Side-chain swaps in a nanobody against a thioredoxin-like protein

The target, a thioredoxin-like protein from Dielma fastidiosa: MKKFKLIQLNGDVCAGCAQNLPVVRQVLANRDDCDFVEIGELEEIAKIVRRYGLTHLPALVLLGNNEFIGEVHGYQPEEILAVWLDAKIEQFNRQGERA

The starting nanobody: QVQLQESGGGLVQAGGSLRLSCAASGSGFYITAMGWYRQAPGKEREFVAGINLVGNTDYADSVKGRFTISRDNAKNTVYLQMNSLKPEDTAVYYCAVDAGNILGRPLNLRSTYNYWGQGTQVTVSS

Predicted structure:
Amino acid sequence: MKKFKLIQLNGDVCAGCAQNLPVVRQVLANRDDCDFVEIGELEEIAKIVRRYGLTHLPALVLLGNNEFIGEVHGYQPEEILAVWLDAKIEQFNRQGERA
Amino acid sequence: QVQLQESGGGLVQAGGSLRLSCAASGSGFYITAMGWYRQAPGKEREFVAGINLVGNTDYADSVKGRFTISRDNAKNTVYLQMNSLKPEDTAVYYCAVDAGNILGRPLNLRSTYNYWGQGTQVTVSS
């Protein structure tokens, strides 16, 4: 299991969420520290909602060492998603280094 | 667009049981809440039961202990198991859903639900 996991919540209510998949694959192509998982079944989405106390259904959930560190709603262009992912991972790693 | 189809209504003797089903189809795979309302002749439509995506429930006081709401997230279907039926349970029962992405809306509030079924008749004879 890699240190980071990006989870895409697929569903009909978010028309743009499935469009993220090619973008996610491009963003992750140049790194090896982040697993990617798609979840489309509503029962599994309900588990994510329950576990992390979500108030809205996001398109993407980012975990670091199985801790919630970020979420994305709707479709995101490649540049925006890449910057967001880098920032979240850098922040999480820096917190671990200071300890 | 969400389409709702109720089934399971009918005529039953007092003390009997019925199970209502409501299947949601169309673009409503993220149905964050589902519920049942009922309307007897000459009365206003009233809340019966509701259930959210994670399984939290709410019931009208008049049905607690006799009715059980459940949902099958794989089928986008809500059920109402009605036991110990009384003549005062006679009504048209309406399925209602919150099709959206906001979680935690009050289950007993009519404005929570943005799509409604056509209703199924339940008649309880004495």
């Amino acid at each position: 299991m890699k240190k980071f996991k990006l989870i895409q919540l697929n569903g009909d209510v978010c028309a743009g969420c499935a469009q993220n998949l090619p973008v996610v694959r491009q963003v992750l192509a140049n790194r090896d520290d982040c697993d990617f998982v798609e979840i489309g079944e509503l029962e599994e989405i309900a588990k994510i909602v329950r576990r992390y106390g979500l108030t809205h259904l996001p398109a993407l959930v980012l975990l670091g060492n199985n801790e919630f560190i970020g979420e994305v709603h709707g479709y995101q262009p490649e540049e925006i998603l890449a910057v967001w992912l880098d920032a979240k991972i850098e922040q999480f790693n820096r917190q671990g280094e200071r300890a | 667009q969400v389409q709702l189809q109720e089934s399971g209504g009918g005529l039953v003797q007092a003390g009997g049981s019925l199970r209502l089903s409501c299947a949601a189809s169309g673009s409503g795979f993220y149905i964050t809440a589902m519920g049942w309302y009922r309307q007897a002749p000459g009365k206003e439509r009233e809340f019966v039961a509701g259930i959210n995506l994670v399984g939290n429930t709410d019931y009208a006081d008049s049905v607690k202990g006799r009715f059980t709401i459940s949902r099958d997230n794989a089928k986008n279907t809500v059920y109402l198991q009605m036991n110990s039926l009384k003549p005062e349970d006679t009504a048209v029962y309406y399925c209602a859903v919150d099709a959206g992405n906001i979680l935690g809306r009050p289950l007993n509030l009519r404005s929570t639900y943005n799509y409604w079924g056509q209703g199924t008749q339940v008649t309880v004879s004495s």

The site comprises the target's helical L42, E43, I45, A46, V49 and R50, with loop residues N10 to V13, G40 and L54 to P58. Numbering runs sequentially along each chain, without an antibody scheme. All structures and binding effects here are computed, not measured. Each candidate is built from and compared with the incumbent, the best design so far. Swapped residues belong to the nanobody, and the partners they touch to the target.

1. Q: What happens with T32I, V54T and N101S? T32 grazes the target's L57, V54 rests against A46, V49 and R50, and N101 shares a backbone hydrogen bond with L57. A: The set is predicted to be deleterious, and no reliable pose emerges. Threonine may be too polar for the patch under position 54, but the swaps cannot be separated.

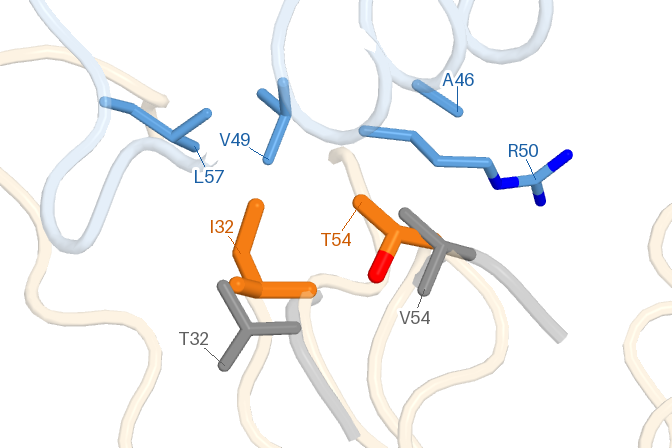
V54T and T32I near target A46, V49, R50 and L57, with old side chains gray, new ones orange and target residues blue. Here and below, any dashes link polar atoms that lie close in one sampled model; the discussion ignores those that don't recur across predictions.

2. Q: How do F29W, Y30E and G100V fare? F29 brushes V13 and G100 brushes L57. Y30 hydrogen-bonds to the N10 and G11 backbone and lies against V13, L42, I45 and L57. A: The prediction is deleterious, with the placement uncertain. Glutamate may sit poorly among hydrophobic residues and near the acidic D12.

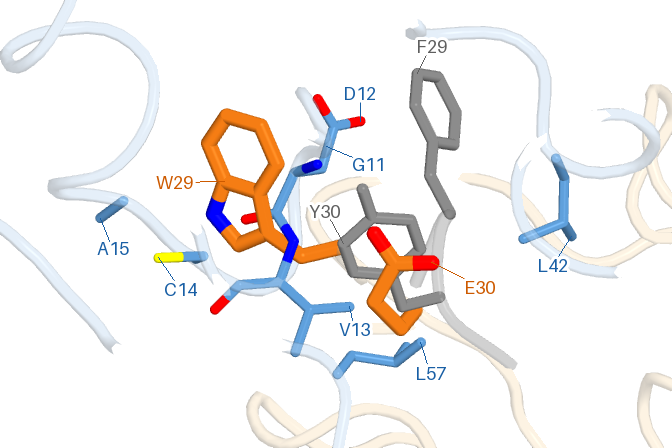
Y30E and F29W overlaid on the earlier pose, near target G11, D12, V13, L42 and L57.

3. Q: What about F29N, Y30W, G100V and L103P? The first three revisit those positions, while L103 covers V49 and L54 to L57 and pairs its backbone with T55. A: This combination is predicted to be deleterious and cannot be placed reliably. Proline lacks a backbone NH, so it could disrupt the T55 pairing.

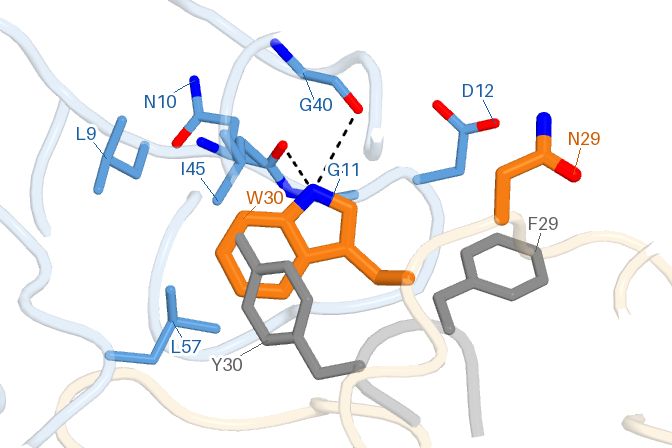
Y30W and F29N near target N10, G11, I45 and L57.

4. Q: Suppose we make F29R, Y30F, V54I and R105G? F29 skims V13, Y30 bonds to N10 and G11, V54 meets the helix, and R105 has no lasting partner. A: Together they are predicted to be deleterious, without a trustworthy pose. Phenylalanine lacks tyrosine's hydrogen-bonding hydroxyl, one possible cost among these changes.

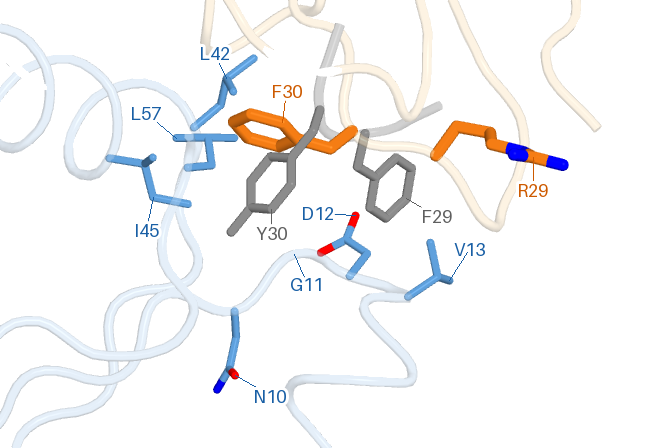
Y30F and F29R near target N10, G11, V13, L42 and L57.

5. Q: What follows from S27K, F29R, T32E and L53F? S27 grazes D12 and V13, F29 grazes V13, T32 grazes L57, and L53 nestles against L42 and A46. A: A deleterious effect is predicted, and the binding geometry is unresolved. A ring might crowd the helix, or glutamate might suit L57 poorly.

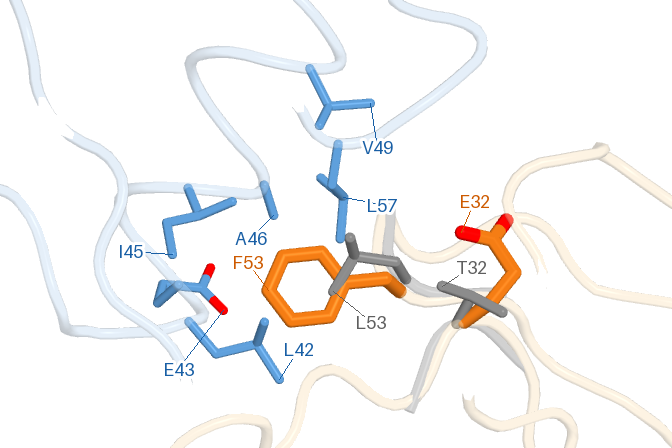
L53F and T32E overlaid on the earlier pose, near target L42, A46 and L57.

6. Q: What does N101E do alone, where the asparagine's backbone bonds to L57? A: It is predicted to be deleterious, leaving no dependable pose. Glutamate has the same backbone groups, so the known contact does not explain this.

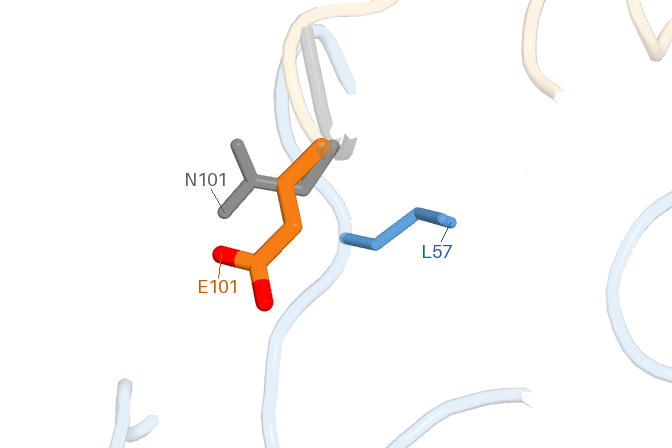
N101E beside target L57.

7. Q: And S27K, F29V and L103S? S27 and F29 lightly touch the D12–V13 loop, while L103 spans V49 and L54 to L57. A: The trio is predicted to be deleterious, with docking in doubt. Serine plausibly surrenders leucine's hydrophobic coverage. The starting design remains the incumbent.

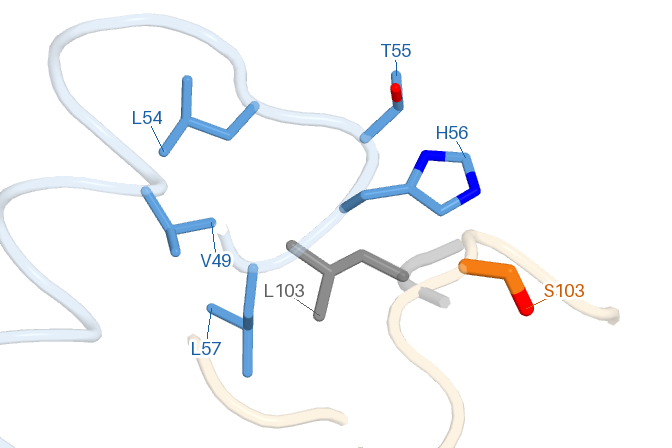
L103S overlaid on the earlier pose, near target V49 and L54 to L57.

8. Q: What comes of Y30K, V54I and G104N? Y30 bridges the N10 loop and the helix, V54 contacts A46, V49 and R50, and G104 has no regular partner. A: The set is predicted to be beneficial and becomes the incumbent. K30 lies along G11, L42, I45 and L57, hydrogen-bonds to the G40 backbone, and bonds to D12 through its own backbone. Lysine's hydrocarbon stem and polar tip seem suited to this mixed surface. I54 keeps V49 and R50, N104 reaches T55, and N101 settles against L57, although I102 loosens from H56 and L103 from L54. No swap earns sole credit.

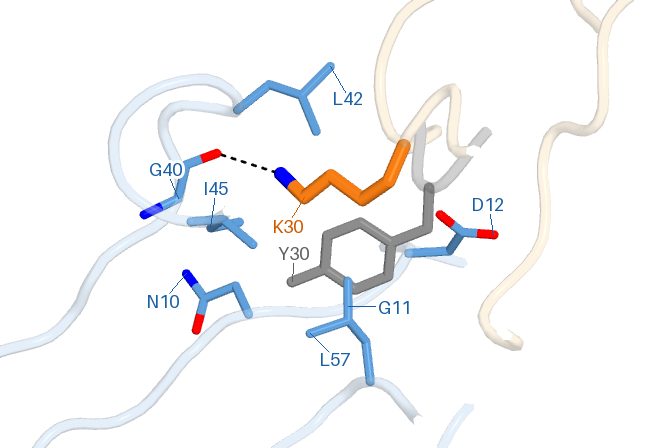
Y30K among target G11, D12, G40, L42, I45 and L57.

9. Q: How does K30F compare, replacing the lysine that bonds to G40 and D12? A: It is predicted to be deleterious. F30 retains hydrophobic contact with L42, I45 and L57, and binder I102 and L103 regain H56 and L54. However, the lysine's hydrogen bonds vanish, as does the backbone bond from binder G28 to target V13. Packing apparently cannot replace these polar links.

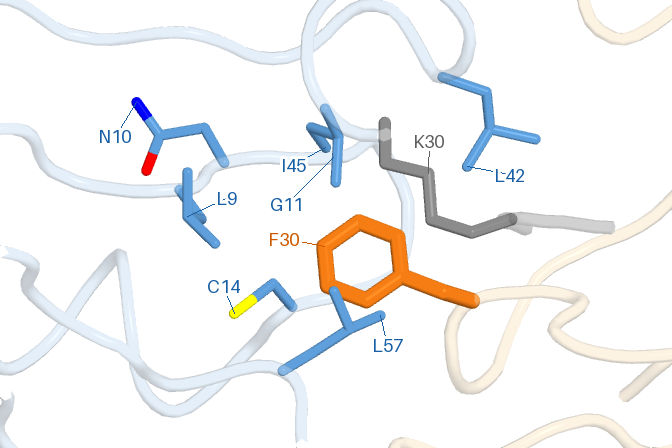
K30F near target N10, G11, L42, I45 and L57.

10. Q: What of F29R, K30L, I54F and N101L? F29 now brushes D12, K30 bonds to G40 and D12, I54 leans on V49 and R50, and N101 adjoins L57. A: The prediction is strongly deleterious, with no credible pose. Leucine cannot supply lysine's side-chain hydrogen bond, and phenylalanine may overfill position 54.

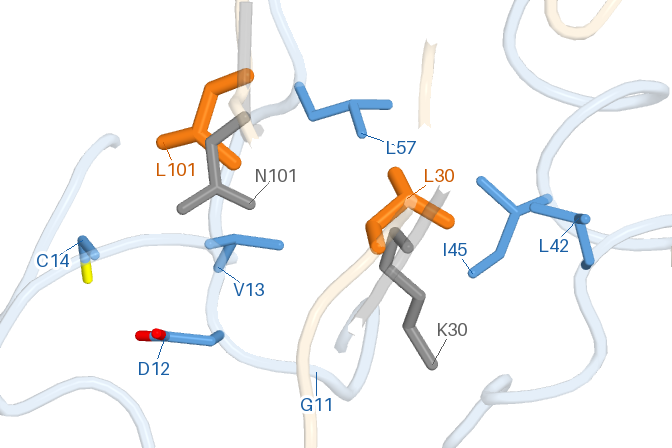
K30L and N101L near target G11, D12, L42 and L57.

11. Q: How do N101Q, I102Q and L103T behave in CDR3? N101 pairs with L57, I102 skims T55 and H56, and L103 covers V49 and T55 to L57. A: They are predicted to be strongly deleterious, and the pose becomes unreliable. Shorter, more polar threonine may leave leucine's patch uncovered.

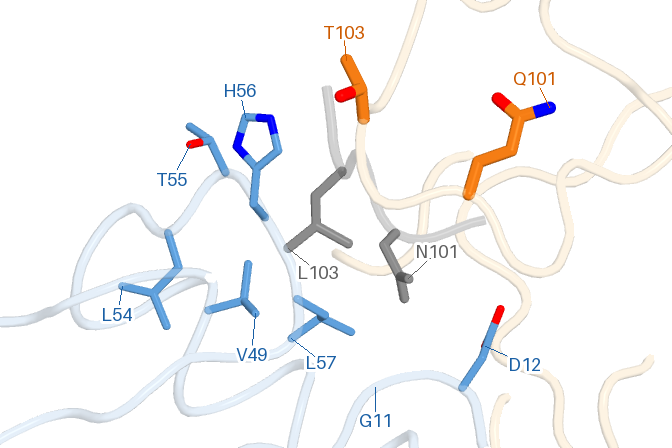
L103T and N101Q overlaid on the earlier pose, near target V49 and L54 to L57.

12. Q: What results from F29V, I31T, L103F and N104L? F29 grazes D12, I31 grazes L42, and both L103 and N104 rest on the T55 loop. A: A strongly deleterious effect is predicted, without a settled placement. Phenylalanine is hydrophobic too, so shape may matter at 103, though the accompanying swaps could be responsible.

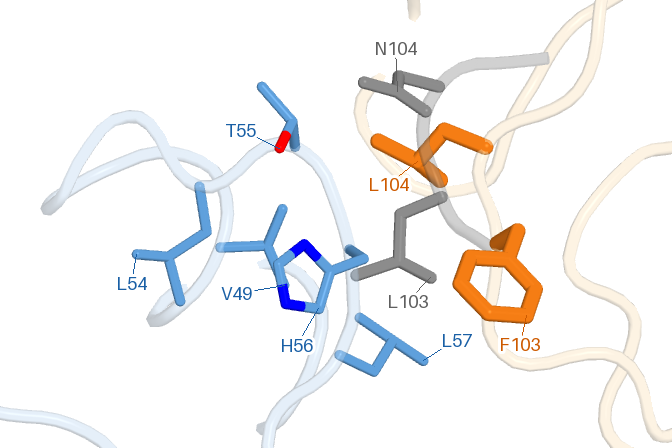
L103F and N104L near target V49, T55, H56 and L57.

13. Q: What does I102Q do by itself, where isoleucine only skims T55 and H56? A: It is predicted to be beneficial, giving a new incumbent. Q102 now lies against H56, perhaps because a longer, flexible, polar side chain suits the histidine. This swap is therefore unlikely to explain candidate 11.

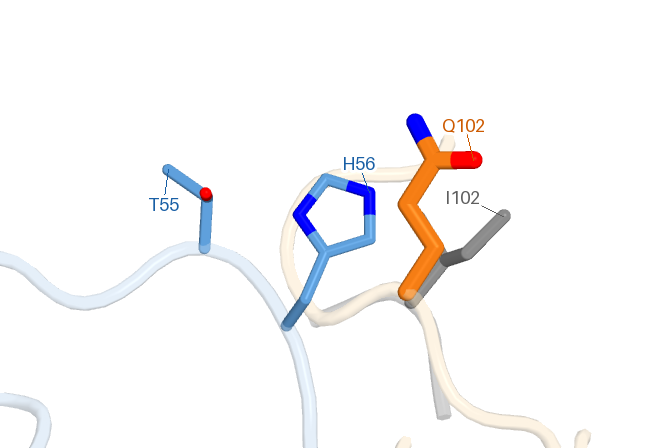
I102Q beside target T55 and H56.

14. Q: Now what about F29R, A33I, N101E and N108G? F29 brushes D12, N101 pairs with the L57 backbone, and A33 and N108 have no persistent partners. A: The combination is predicted to be beneficial, and all four swaps enter the incumbent. R29 forms a salt bridge with D12 and hydrogen-bonds to the L57 backbone. E101 keeps the backbone pairing and rests on L57, while I33 and G108 make no lasting contact. K30 shifts its backbone bond from D12 to G11 and leaves L57. The salt bridge is a plausible contributor, but F29R appeared in candidates 4, 5 and 10, and N101E was deleterious alone, so context appears to matter.

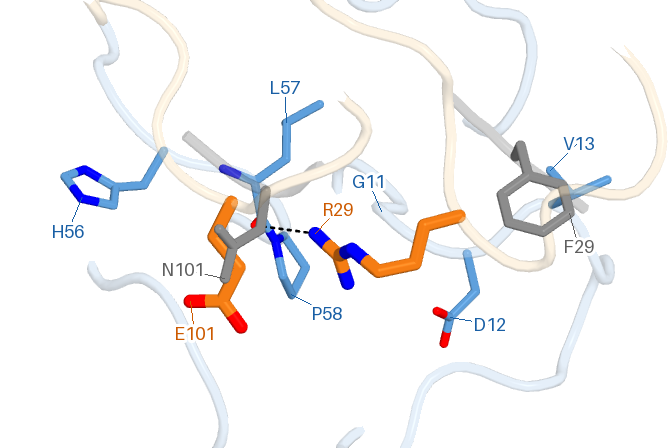
N101E and F29R near target D12, V13, H56 and L57.

15. Q: What is the effect of E101L, at the glutamate lying against L57? A: The swap is predicted to be deleterious. L101 keeps the backbone bond and adds V13 and H56, and binder T32 reaches L57. Yet binder G28 and K30 lose their backbone bonds to V13 and G11. The added packing seems to come at the expense of CDR1's grip.

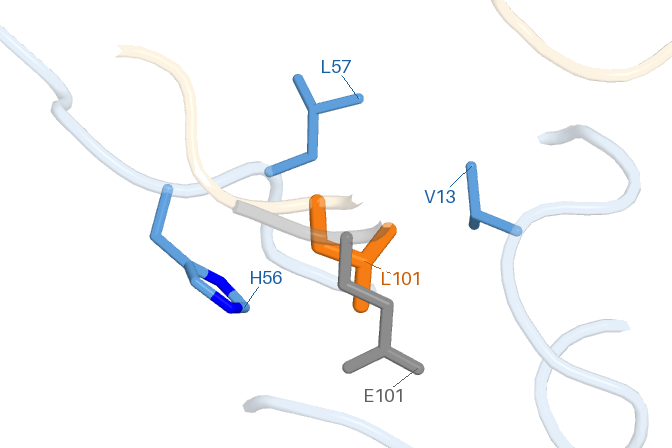
E101L near target V13, H56 and L57.

16. Q: Where do K30F, Q102I and N104G lead? K30 bonds to G11 and G40, Q102 rests on H56, and N104 on T55. A: These are predicted to be strongly deleterious. F30 contacts L9 to G11, I45 and L57 without the hydrogen bonds, I102 keeps H56, and G104 hardly reaches T55. Binder I54 also loses its R50 bond, and L103 leaves H56. The result fits the earlier single-swap preferences for K30 and Q102.

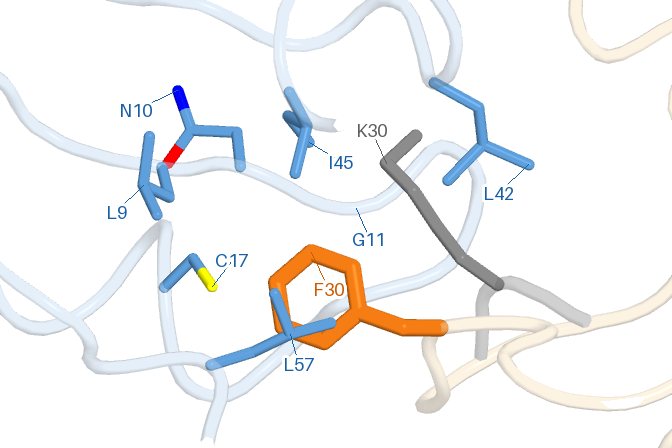
K30F near target L9, N10, G11, I45 and L57.

The best design is candidate 14, predicted to be far better than the start, with a moderately confident interface: QVQLQESGGGLVQAGGSLRLSCAASGSGRKITIMGWYRQAPGKEREFVAGINLIGNTDYADSVKGRFTISRDNAKNTVYLQMNSLKPEDTAVYYCAVDAGEQLNRPLGLRSTYNYWGQGTQVTVSS

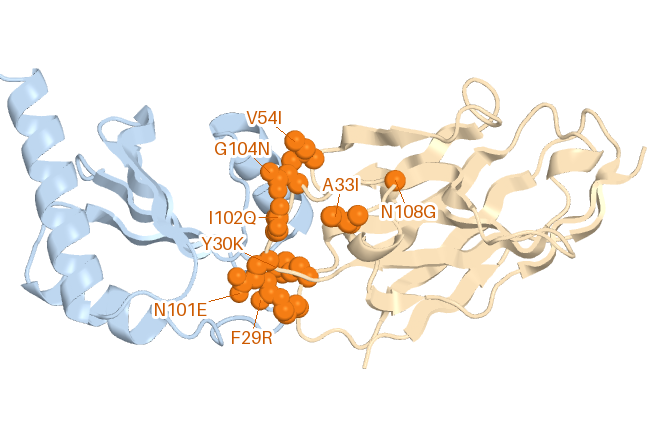
The final complex, with the target pale blue, the binder pale orange and side chains differing from the start as orange spheres.

What does this target want? The predictions favor polar anchoring through CDR1: lysine at 30 reaching the target's G40 backbone, backbone bonds from 28 and 30 to V13 and G11, and, in this setting, arginine at 29 opposite D12. On the helix, the favored design places aliphatic L53 and I54 against L42, A46, V49 and R50, with framework N73 bonding to E43.

In CDR3, the predictions favor backbone pairing from 101 and 103 to the target's L57 and T55, leucine at 103, and glutamine at 102 against H56. E101 and N104 are supported as parts of combinations. The predictions disfavor trading K30 or E101 for the hydrophobic residues tried, and caution against replacing L103, although it was never changed alone. Extra packing appears to be a poor exchange for hydrogen bonds to the target's backbone.